# Nanobody substitutions against a DUF3168 protein

The target is a DUF3168 domain-containing protein from Cytobacillus.

Target sequence: MTTLFNAHHLLLSQLVEDEQLSSLVRGVFDYVPEETEFPCVVLSEVVASPQRTKTNKGVQVEFSIEVWNVKTGKSEILNILDCIEALLETKQIAEDAFFISQEINSIEVLRDEETDYYQGKIKLKILMDMEEI

Starting nanobody, numbered sequentially like the target: QVQLQESGGGLVQAGGSLRLSCAASGNNFRSPFMGWYRQAPGKEREFVAAIVGNSDIKYADSVKGRFTISRDNAKNTVYLQMNSLKPEDTAVYYCASSMKEYWGQGTQVTVSS

Structure prediction before any mutation:
Amino acid sequence: MTTLFNAHHLLLSQLVEDEQLSSLVRGVFDYVPEETEFPCVVLSEVVASPQRTKTNKGVQVEFSIEVWNVKTGKSEILNILDCIEALLETKQIAEDAFFISQEINSIEVLRDEETDYYQGKIKLKILMDMEEI
Amino acid sequence: QVQLQESGGGLVQAGGSLRLSCAASGNNFRSPFMGWYRQAPGKEREFVAAIVGNSDIKYADSVKGRFTISRDNAKNTVYLQMNSLKPEDTAVYYCASSMKEYWGQGTQVTVSS
């Protein structure tokens, strides 16, 4: 049985362990640390929803991977997002029998006009099979 | 799913103070970005204050020196301390998270002259 915890843990581990990403960011977190240096990667939201299949009950899990960069302009955050995209397209974050697919749903960059921060966001979709006896 | 819940609004006389709270709840969400916005009747929603991480703070010019934003990560809560309130501060106050992707339902602040 696949859990939200297991999927989250595997994603976090893959991001933390990637050497190229580690050279580009000051840290990868799933919470807001007291003294955060930028740029950083934050796993901010997990959304699980039922996904029907022909023969099985499934679950779609969508992760929000946020990249935060302080007043450094768009090119740096795009480079970090390219690195994360490459990692997610070459490595599966789940390897159990219940994994069906892994797909990047969207990548976007926003600037907050009030604070001048840039945020990158990757929505990662994982489809898993939740078979019951 | 992330849910934001504001509290602490009410009726207060000009010169008074209120403290707003915004509690985030949900599956496992925490965001580096939390902000306060307000909307008076018939006006567009406007920026009030934001905190990024634990210490990078921005205020709208109209509230600088009177309002203070802070956060408590253990409680996943952001606060807005509002002092020296003026009638023009009357509005529904909203908290927002994750670059304004998530919003609370709002809390009414009314400042009587």

Every structure and every effect on binding described here is computed, not measured.

## CDR1 and its neighbouring loops

Q: Binder Asn27 grazes target Val46, Pro32 rests on target Val32, Val42 and Trp68, and Asp56 hydrogen-bonds to target Tyr117. Is predicted binding worse or better with Asn27Thr/Pro32Arg/Asp56Ser?

A: Worse. Ser56 keeps its bond and Arg32 reaches the target's Pro33 backbone, but position 32 leaves both valines and the pose shifts. A charge probably suits this hydrophobic patch poorly.

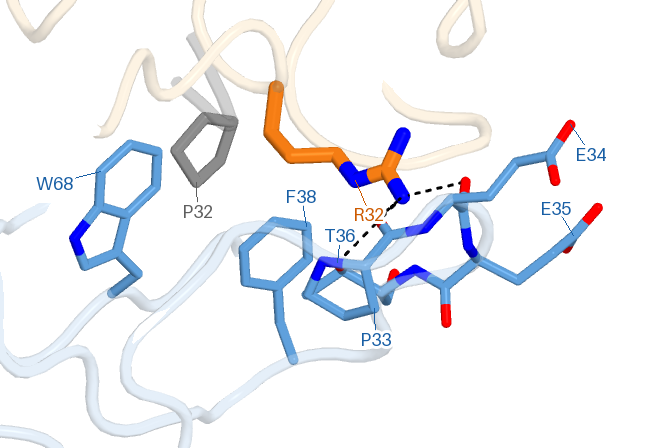
Pro32Arg (old side chain gray, new orange) near target Pro33 and Trp68 (blue), with the old binder overlaid on the new pose. Only one of the repeated predictions is pictured each time, with dashes for its possible hydrogen bonds; only those that persist from model to model count as bonds in the text.

Q: Binder Phe29 brushes target Ser44 and Glu45, Arg30 contacts target Tyr31, and Glu101 pairs with target Lys121. Is predicted binding preserved, improved, or reduced following Phe29Tyr/Arg30Asp/Glu101Pro?

A: Reduced. Tyr29 hydrogen-bonds to target Glu66, but binder positions 100 and 101 both lose their salt bridges, perhaps because proline distorts CDR3.

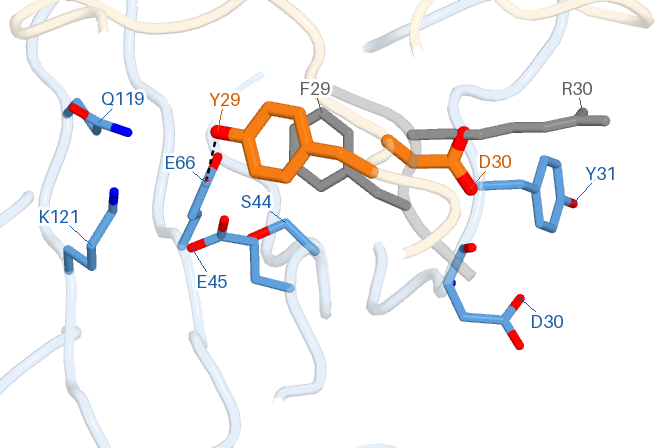
Arg30Asp and Phe29Tyr near target Tyr31, Ser44, Glu45 and Glu66.

Q: Binder Phe33 lies against target Trp68 and Asp112, while Ile57 makes no lasting contact. Is Phe33Trp/Ile57Ala expected to improve binding, or is it a liability?

A: It improves predicted binding and becomes the current lead. Trp33 keeps both contacts and donates a hydrogen bond to target Asp112, which phenylalanine cannot do. Binder Tyr37 and Ser98 also gain hydrogen bonds. These plausibly help, though neither substitution is tested alone.

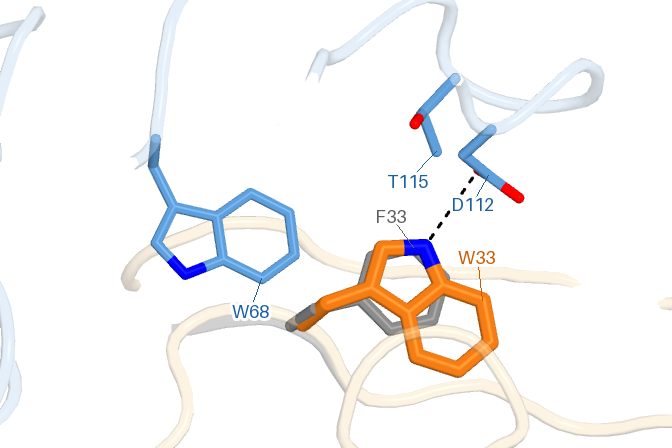
Phe33Trp beside target Trp68, Asp112 and Thr115.

Q: Binder Arg30 now bonds to the target's Asp30 backbone, Ala50 skims target Thr115, and Tyr102 leans on target Glu45. Does Arg30Lys/Ala50Thr/Tyr102Gly make this a better binder?

A: No, it is predicted to be a far worse one. No reliable pose emerges, so contacts cannot explain why.

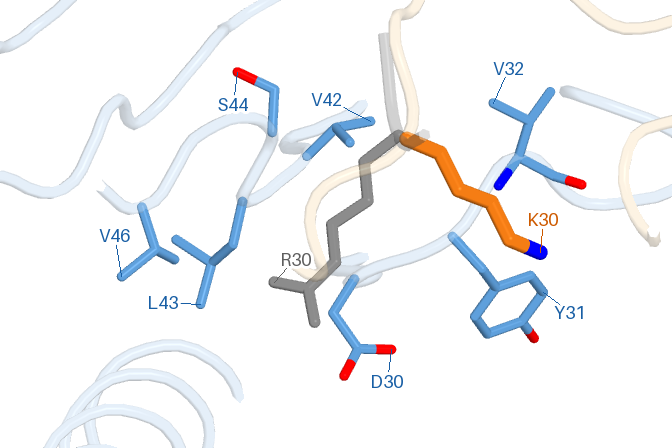
Arg30Lys overlaid on the earlier pose, near target Asp30 and Tyr31.

## Around target Trp68

Q: Binder Pro32 contacts target Val42 and Trp68, Asn54 bonds to the target's Pro33 backbone, and Ser98 bonds to target Glu66, Gln119 and Lys121. Does Pro32Phe/Asn54Gly/Ser98Asp strengthen or weaken the modelled complex?

A: It strengthens the modelled complex, and all three substitutions carry forward. In a shifted pose, Phe32 spreads across target Val32, Thr36, Phe38, Cys40, Val42 and Trp68, while Gly54's backbone bonds to target Pro33 and Thr36. Fuller packing and a close backbone fit probably outweigh placing Asp98 near the target's like-charged Glu66.

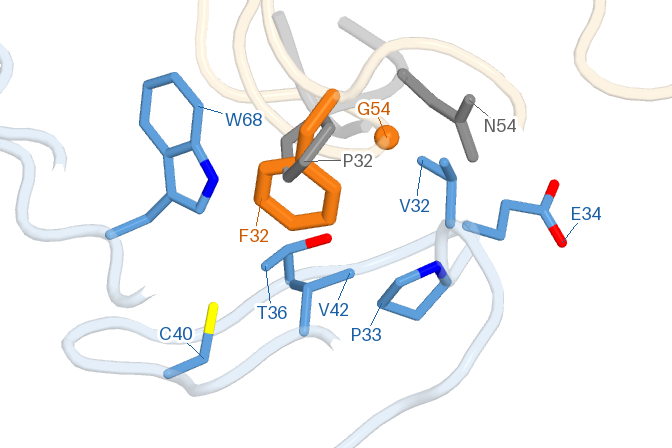
Pro32Phe and Asn54Gly among target Pro33, Thr36, Val42 and Trp68.

Q: Binder Phe32 covers that patch, Trp33 touches target Trp68 and Tyr117, and Met99 lies along target Trp68, Leu110, Arg111, Asp112 and Gln119. Is predicted binding worse or better with Phe32Pro/Trp33Phe/Met99Phe?

A: Worse. Phe99 additionally reaches target Tyr117 and Tyr118, but Pro32 gives up target Thr36, Phe38 and Cys40. The two reversions may cost more than the new ring provides.

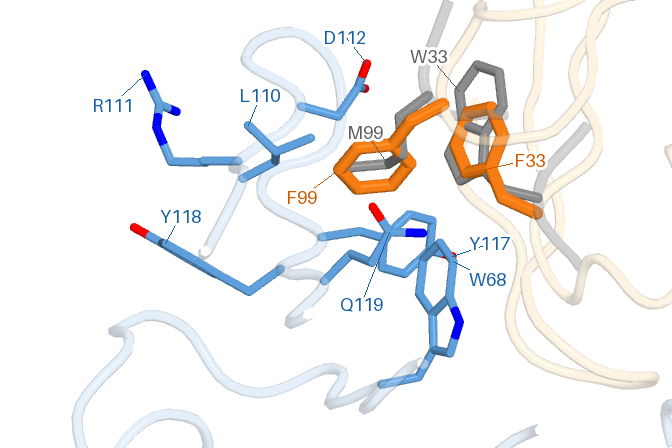
Met99Phe and Trp33Phe near target Trp68, Leu110, Asp112 and Tyr117.

Q: Binder Ser31 grazes target Val32, Phe32 fills the hydrophobic patch, and Gly54 bonds to target Pro33 and Thr36. Is predicted binding preserved, improved, or reduced following Ser31Met/Phe32Trp/Gly54Asn?

A: Greatly reduced. The pose shifts, Met31 finds no steady partner, and Asn54 loses both backbone bonds. Trp32 retains most of the patch, but the added bulk may spoil the close fit.

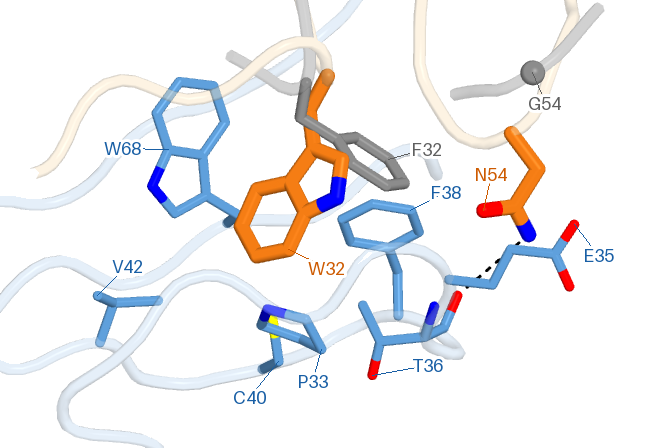
Phe32Trp and Gly54Asn near target Pro33, Thr36 and Trp68, with the old binder overlaid on the new pose.

Q: Binder Asn27 brushes target Glu45, Phe32 occupies the patch, and Ser55 skims target Glu34 to Thr36. Does Asn27Asp/Phe32Asp/Ser55Gly improve predicted binding, or is it a liability?

A: It is a severe liability, leaving the pose uncertain. Putting a carboxylate into hydrophobic surroundings is one likely cause.

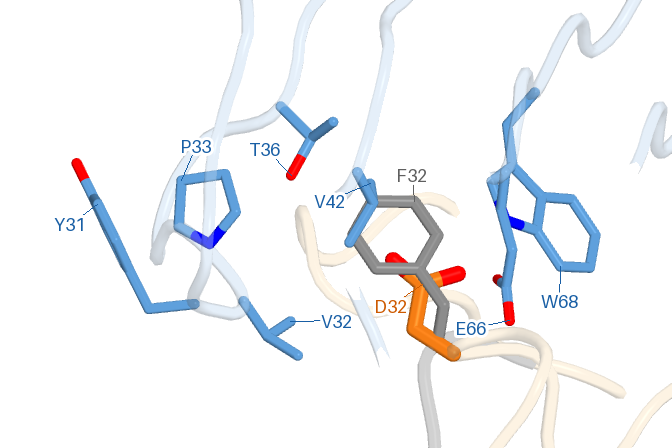
Phe32Asp overlaid on the earlier pose, near target Val32, Val42 and Trp68.

## CDR2 and target Tyr117

Q: Binder Phe29 contacts target Asp30 to Val32, Val42 and Ser44. Binder Ala50 grazes target Thr115 and Tyr117, and Val52 nestles against target Phe38, Trp68 and Tyr117. Does Phe29Ile/Ala50Glu/Val52Gln make this a better binder?

A: No, a much worse one by prediction. Ile29 disengages, Gln52 loses target Phe38, and Glu50 bonds to target Thr115 but sits near target Asp112. Lost packing and charge repulsion could both contribute.

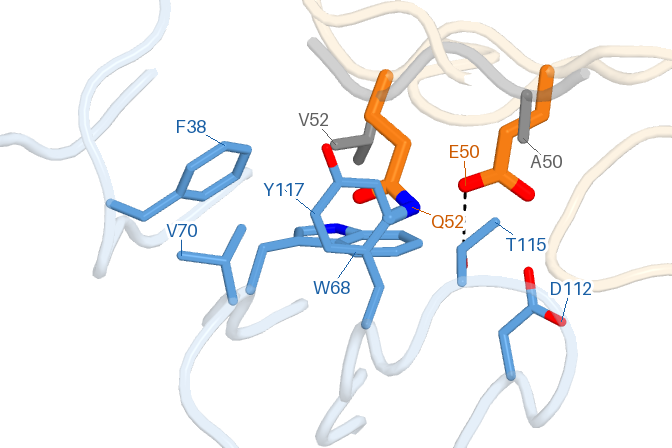
Val52Gln and Ala50Glu near target Phe38, Asp112, Thr115 and Tyr117.

Q: Binder Val52 meets those three aromatic rings, Ser55 skims the target's Glu34 loop, and Glu101 only brushes target Lys121. Does Val52Lys/Ser55Tyr/Glu101Tyr strengthen or weaken the complex?

A: It is predicted to weaken it sharply. There is no dependable pose to inspect, but a long, charged lysine may fit valine's niche badly.

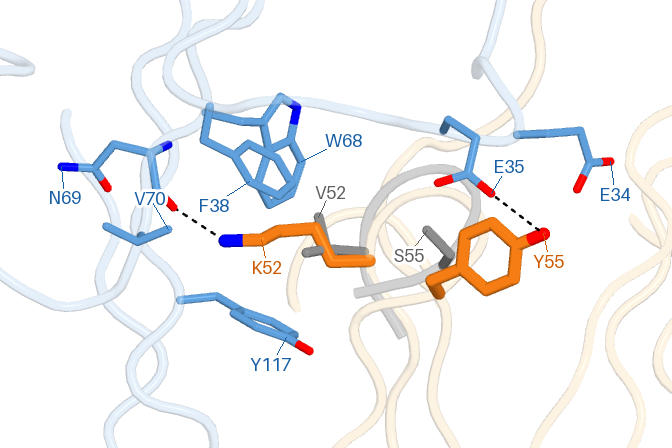
Val52Lys and Ser55Tyr with target Glu34, Phe38, Trp68 and Tyr117.

## CDR3 and the edge of CDR1

Q: Binder Asn27 lightly touches target Glu45, and Lys100 forms salt bridges with target Asp112 and Glu114. Is predicted binding worse or better with Asn27Phe/Lys100Pro?

A: Far worse, and the binder cannot be placed reliably. Proline removes the positive charge and restricts the backbone, either of which could matter, as could Phe27.

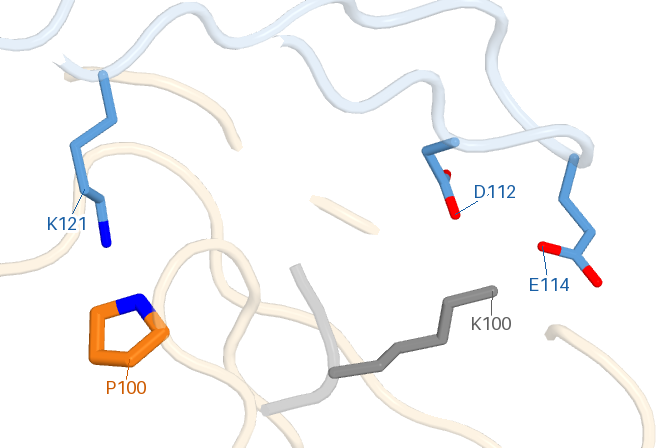
Lys100Pro overlaid on the earlier pose, near target Asp112 and Glu114.

Q: Binder Asn28 bonds to the target's Val46 backbone, and Lys100 bridges the same two acids. Is predicted binding preserved, improved, or reduced following Asn28Ile/Lys100Arg?

A: Reduced. Arg100 keeps both salt bridges, Ile28 loses the backbone bond, and binder Phe29 leaves target Val32. The contacts do not settle which substitution is responsible.

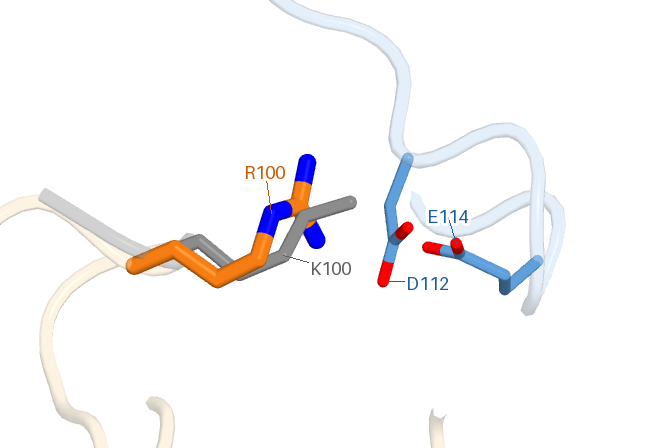
Lys100Arg beside target Asp112 and Glu114.

Q: Binder Asn28 bonds to target Val46, Met34 has no lasting target contact, and Glu101 grazes target Lys121. Is Asn28Ile/Met34Tyr/Glu101Gln expected to improve binding, or is it a liability?

A: It improves predicted binding and becomes the current lead. None of the new residues steadily touches the target, and binder Phe29 loses some packing, so contacts do not explain the gain. Removing a negative charge near an acidic surface might help. Ile28, shared with the previous round, is evidently tolerable in this combination.

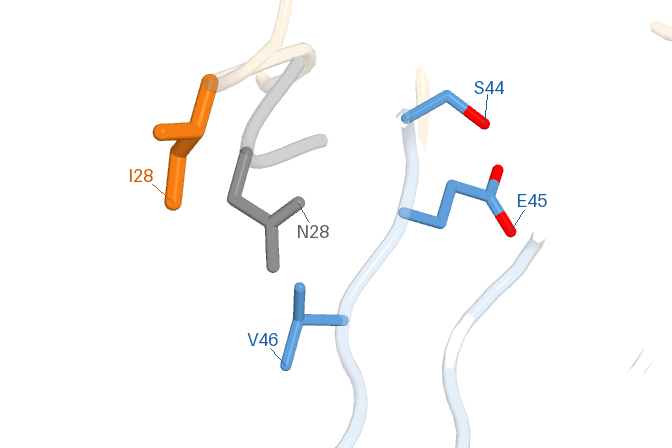
Asn28Ile near target Ser44, Glu45 and Val46.

## CDR2 and the target's Pro33 loop

Q: Binder Phe29 now rests on target Ser44 to Val46, Val52 meets target Phe38, Trp68 and Tyr117, and Ser55 brushes target Glu34. Does Phe29Leu/Val52Tyr/Ser55His strengthen or weaken the complex?

A: It greatly weakens the modelled complex. Leu29 moves to target Tyr31 and His55 bonds to target Glu35, but Tyr52 leaves target Phe38 and Trp68, and binder Gly54 loses both backbone bonds. The larger side chains may displace CDR2.

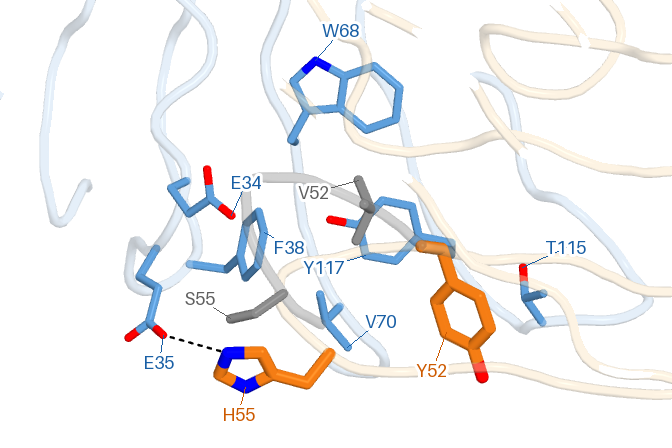
Val52Tyr and Ser55His near target Glu35, Phe38, Trp68 and Tyr117.

Q: Binder Phe29 lies along target Ser44 to Val46, Phe32 fills the hydrophobic patch, and Gly54 bonds to target Pro33 and Thr36. Does Phe29Val/Phe32Leu/Gly54Trp make this a better binder?

A: No, the prediction is a far worse one. Val29 loses contact, and Leu32 keeps only target Val32, Val42 and Trp68. Trp54 trades glycine's bonds for one to the target's Val32 backbone. Thinner CDR1 packing and a crowded CDR2 are plausible causes.

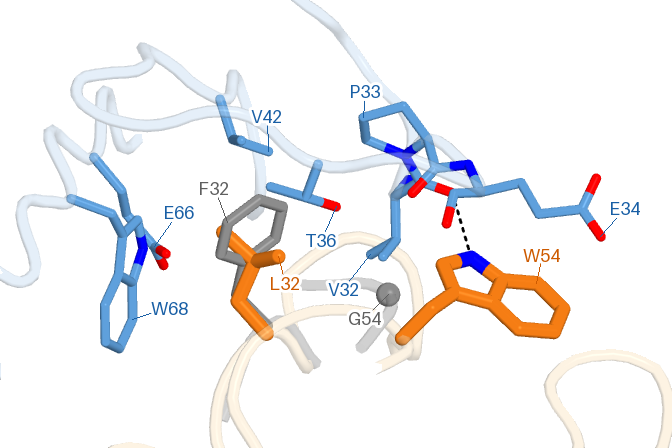
Phe32Leu and Gly54Trp near target Val32, Glu34, Val42 and Trp68.

Q: Binder Val52 sits in its aromatic niche, Ser55 grazes target Glu34, and Tyr102 now lacks a steady partner. Is predicted binding worse or better with Val52Glu/Ser55Leu/Tyr102Ile?

A: Far worse, with no trustworthy pose. The rounds placing glutamine, lysine, tyrosine or glutamate at 52 all suggest a preference for a compact, nonpolar side chain, although none isolates it.

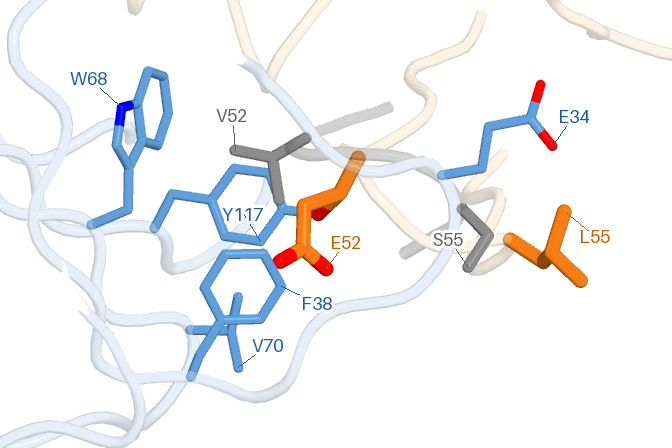
Val52Glu and Ser55Leu with target Glu34, Phe38, Trp68 and Tyr117.

## The whole interface

The best design combines Phe33Trp/Ile57Ala, Pro32Phe/Asn54Gly/Ser98Asp and Asn28Ile/Met34Tyr/Glu101Gln. It is predicted to bind far better than the starting nanobody, with a confidently modelled interface.

Final sequence: QVQLQESGGGLVQAGGSLRLSCAASGNIFRSFWYGWYRQAPGKEREFVAAIVGGSDAKYADSVKGRFTISRDNAKNTVYLQMNSLKPEDTAVYYCASDMKQYWGQGTQVTVSS

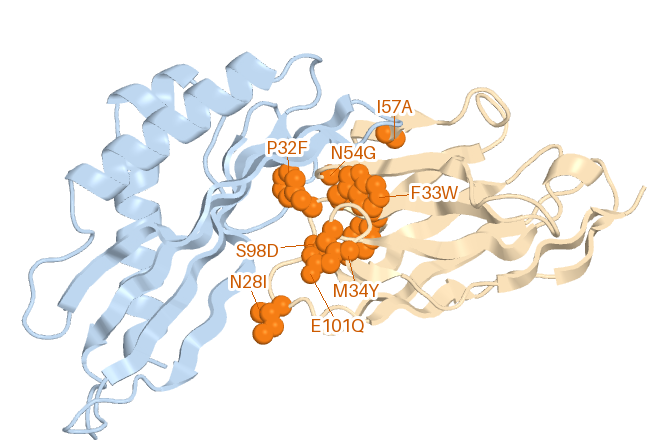
The final complex, with the target pale blue, the binder pale orange and side chains that differ from the start as orange spheres.

The predictions favor a binder that covers the hydrophobic surface around target Trp68: phenylalanine at 32, tryptophan at 33, a compact valine at 52 and a flexible methionine at 99. Binder Phe29 extends the packing along target Ser44 to Val46.

Around that core, they favor glycine at 54 for backbone bonds to target Pro33 and Thr36, and lysine at 100 to pair with target Asp112 and Glu114. Binder Tyr37, Asp56, Lys58 and Asn73 supply further hydrogen bonds.

They disfavor charge or a change of size at 32, bulky or polar residues at 52, smaller aliphatic residues at 29, large side chains at 54, an acid at 50, and proline at 100 or 101. Because every round changes several positions together, each of these preferences remains an inference.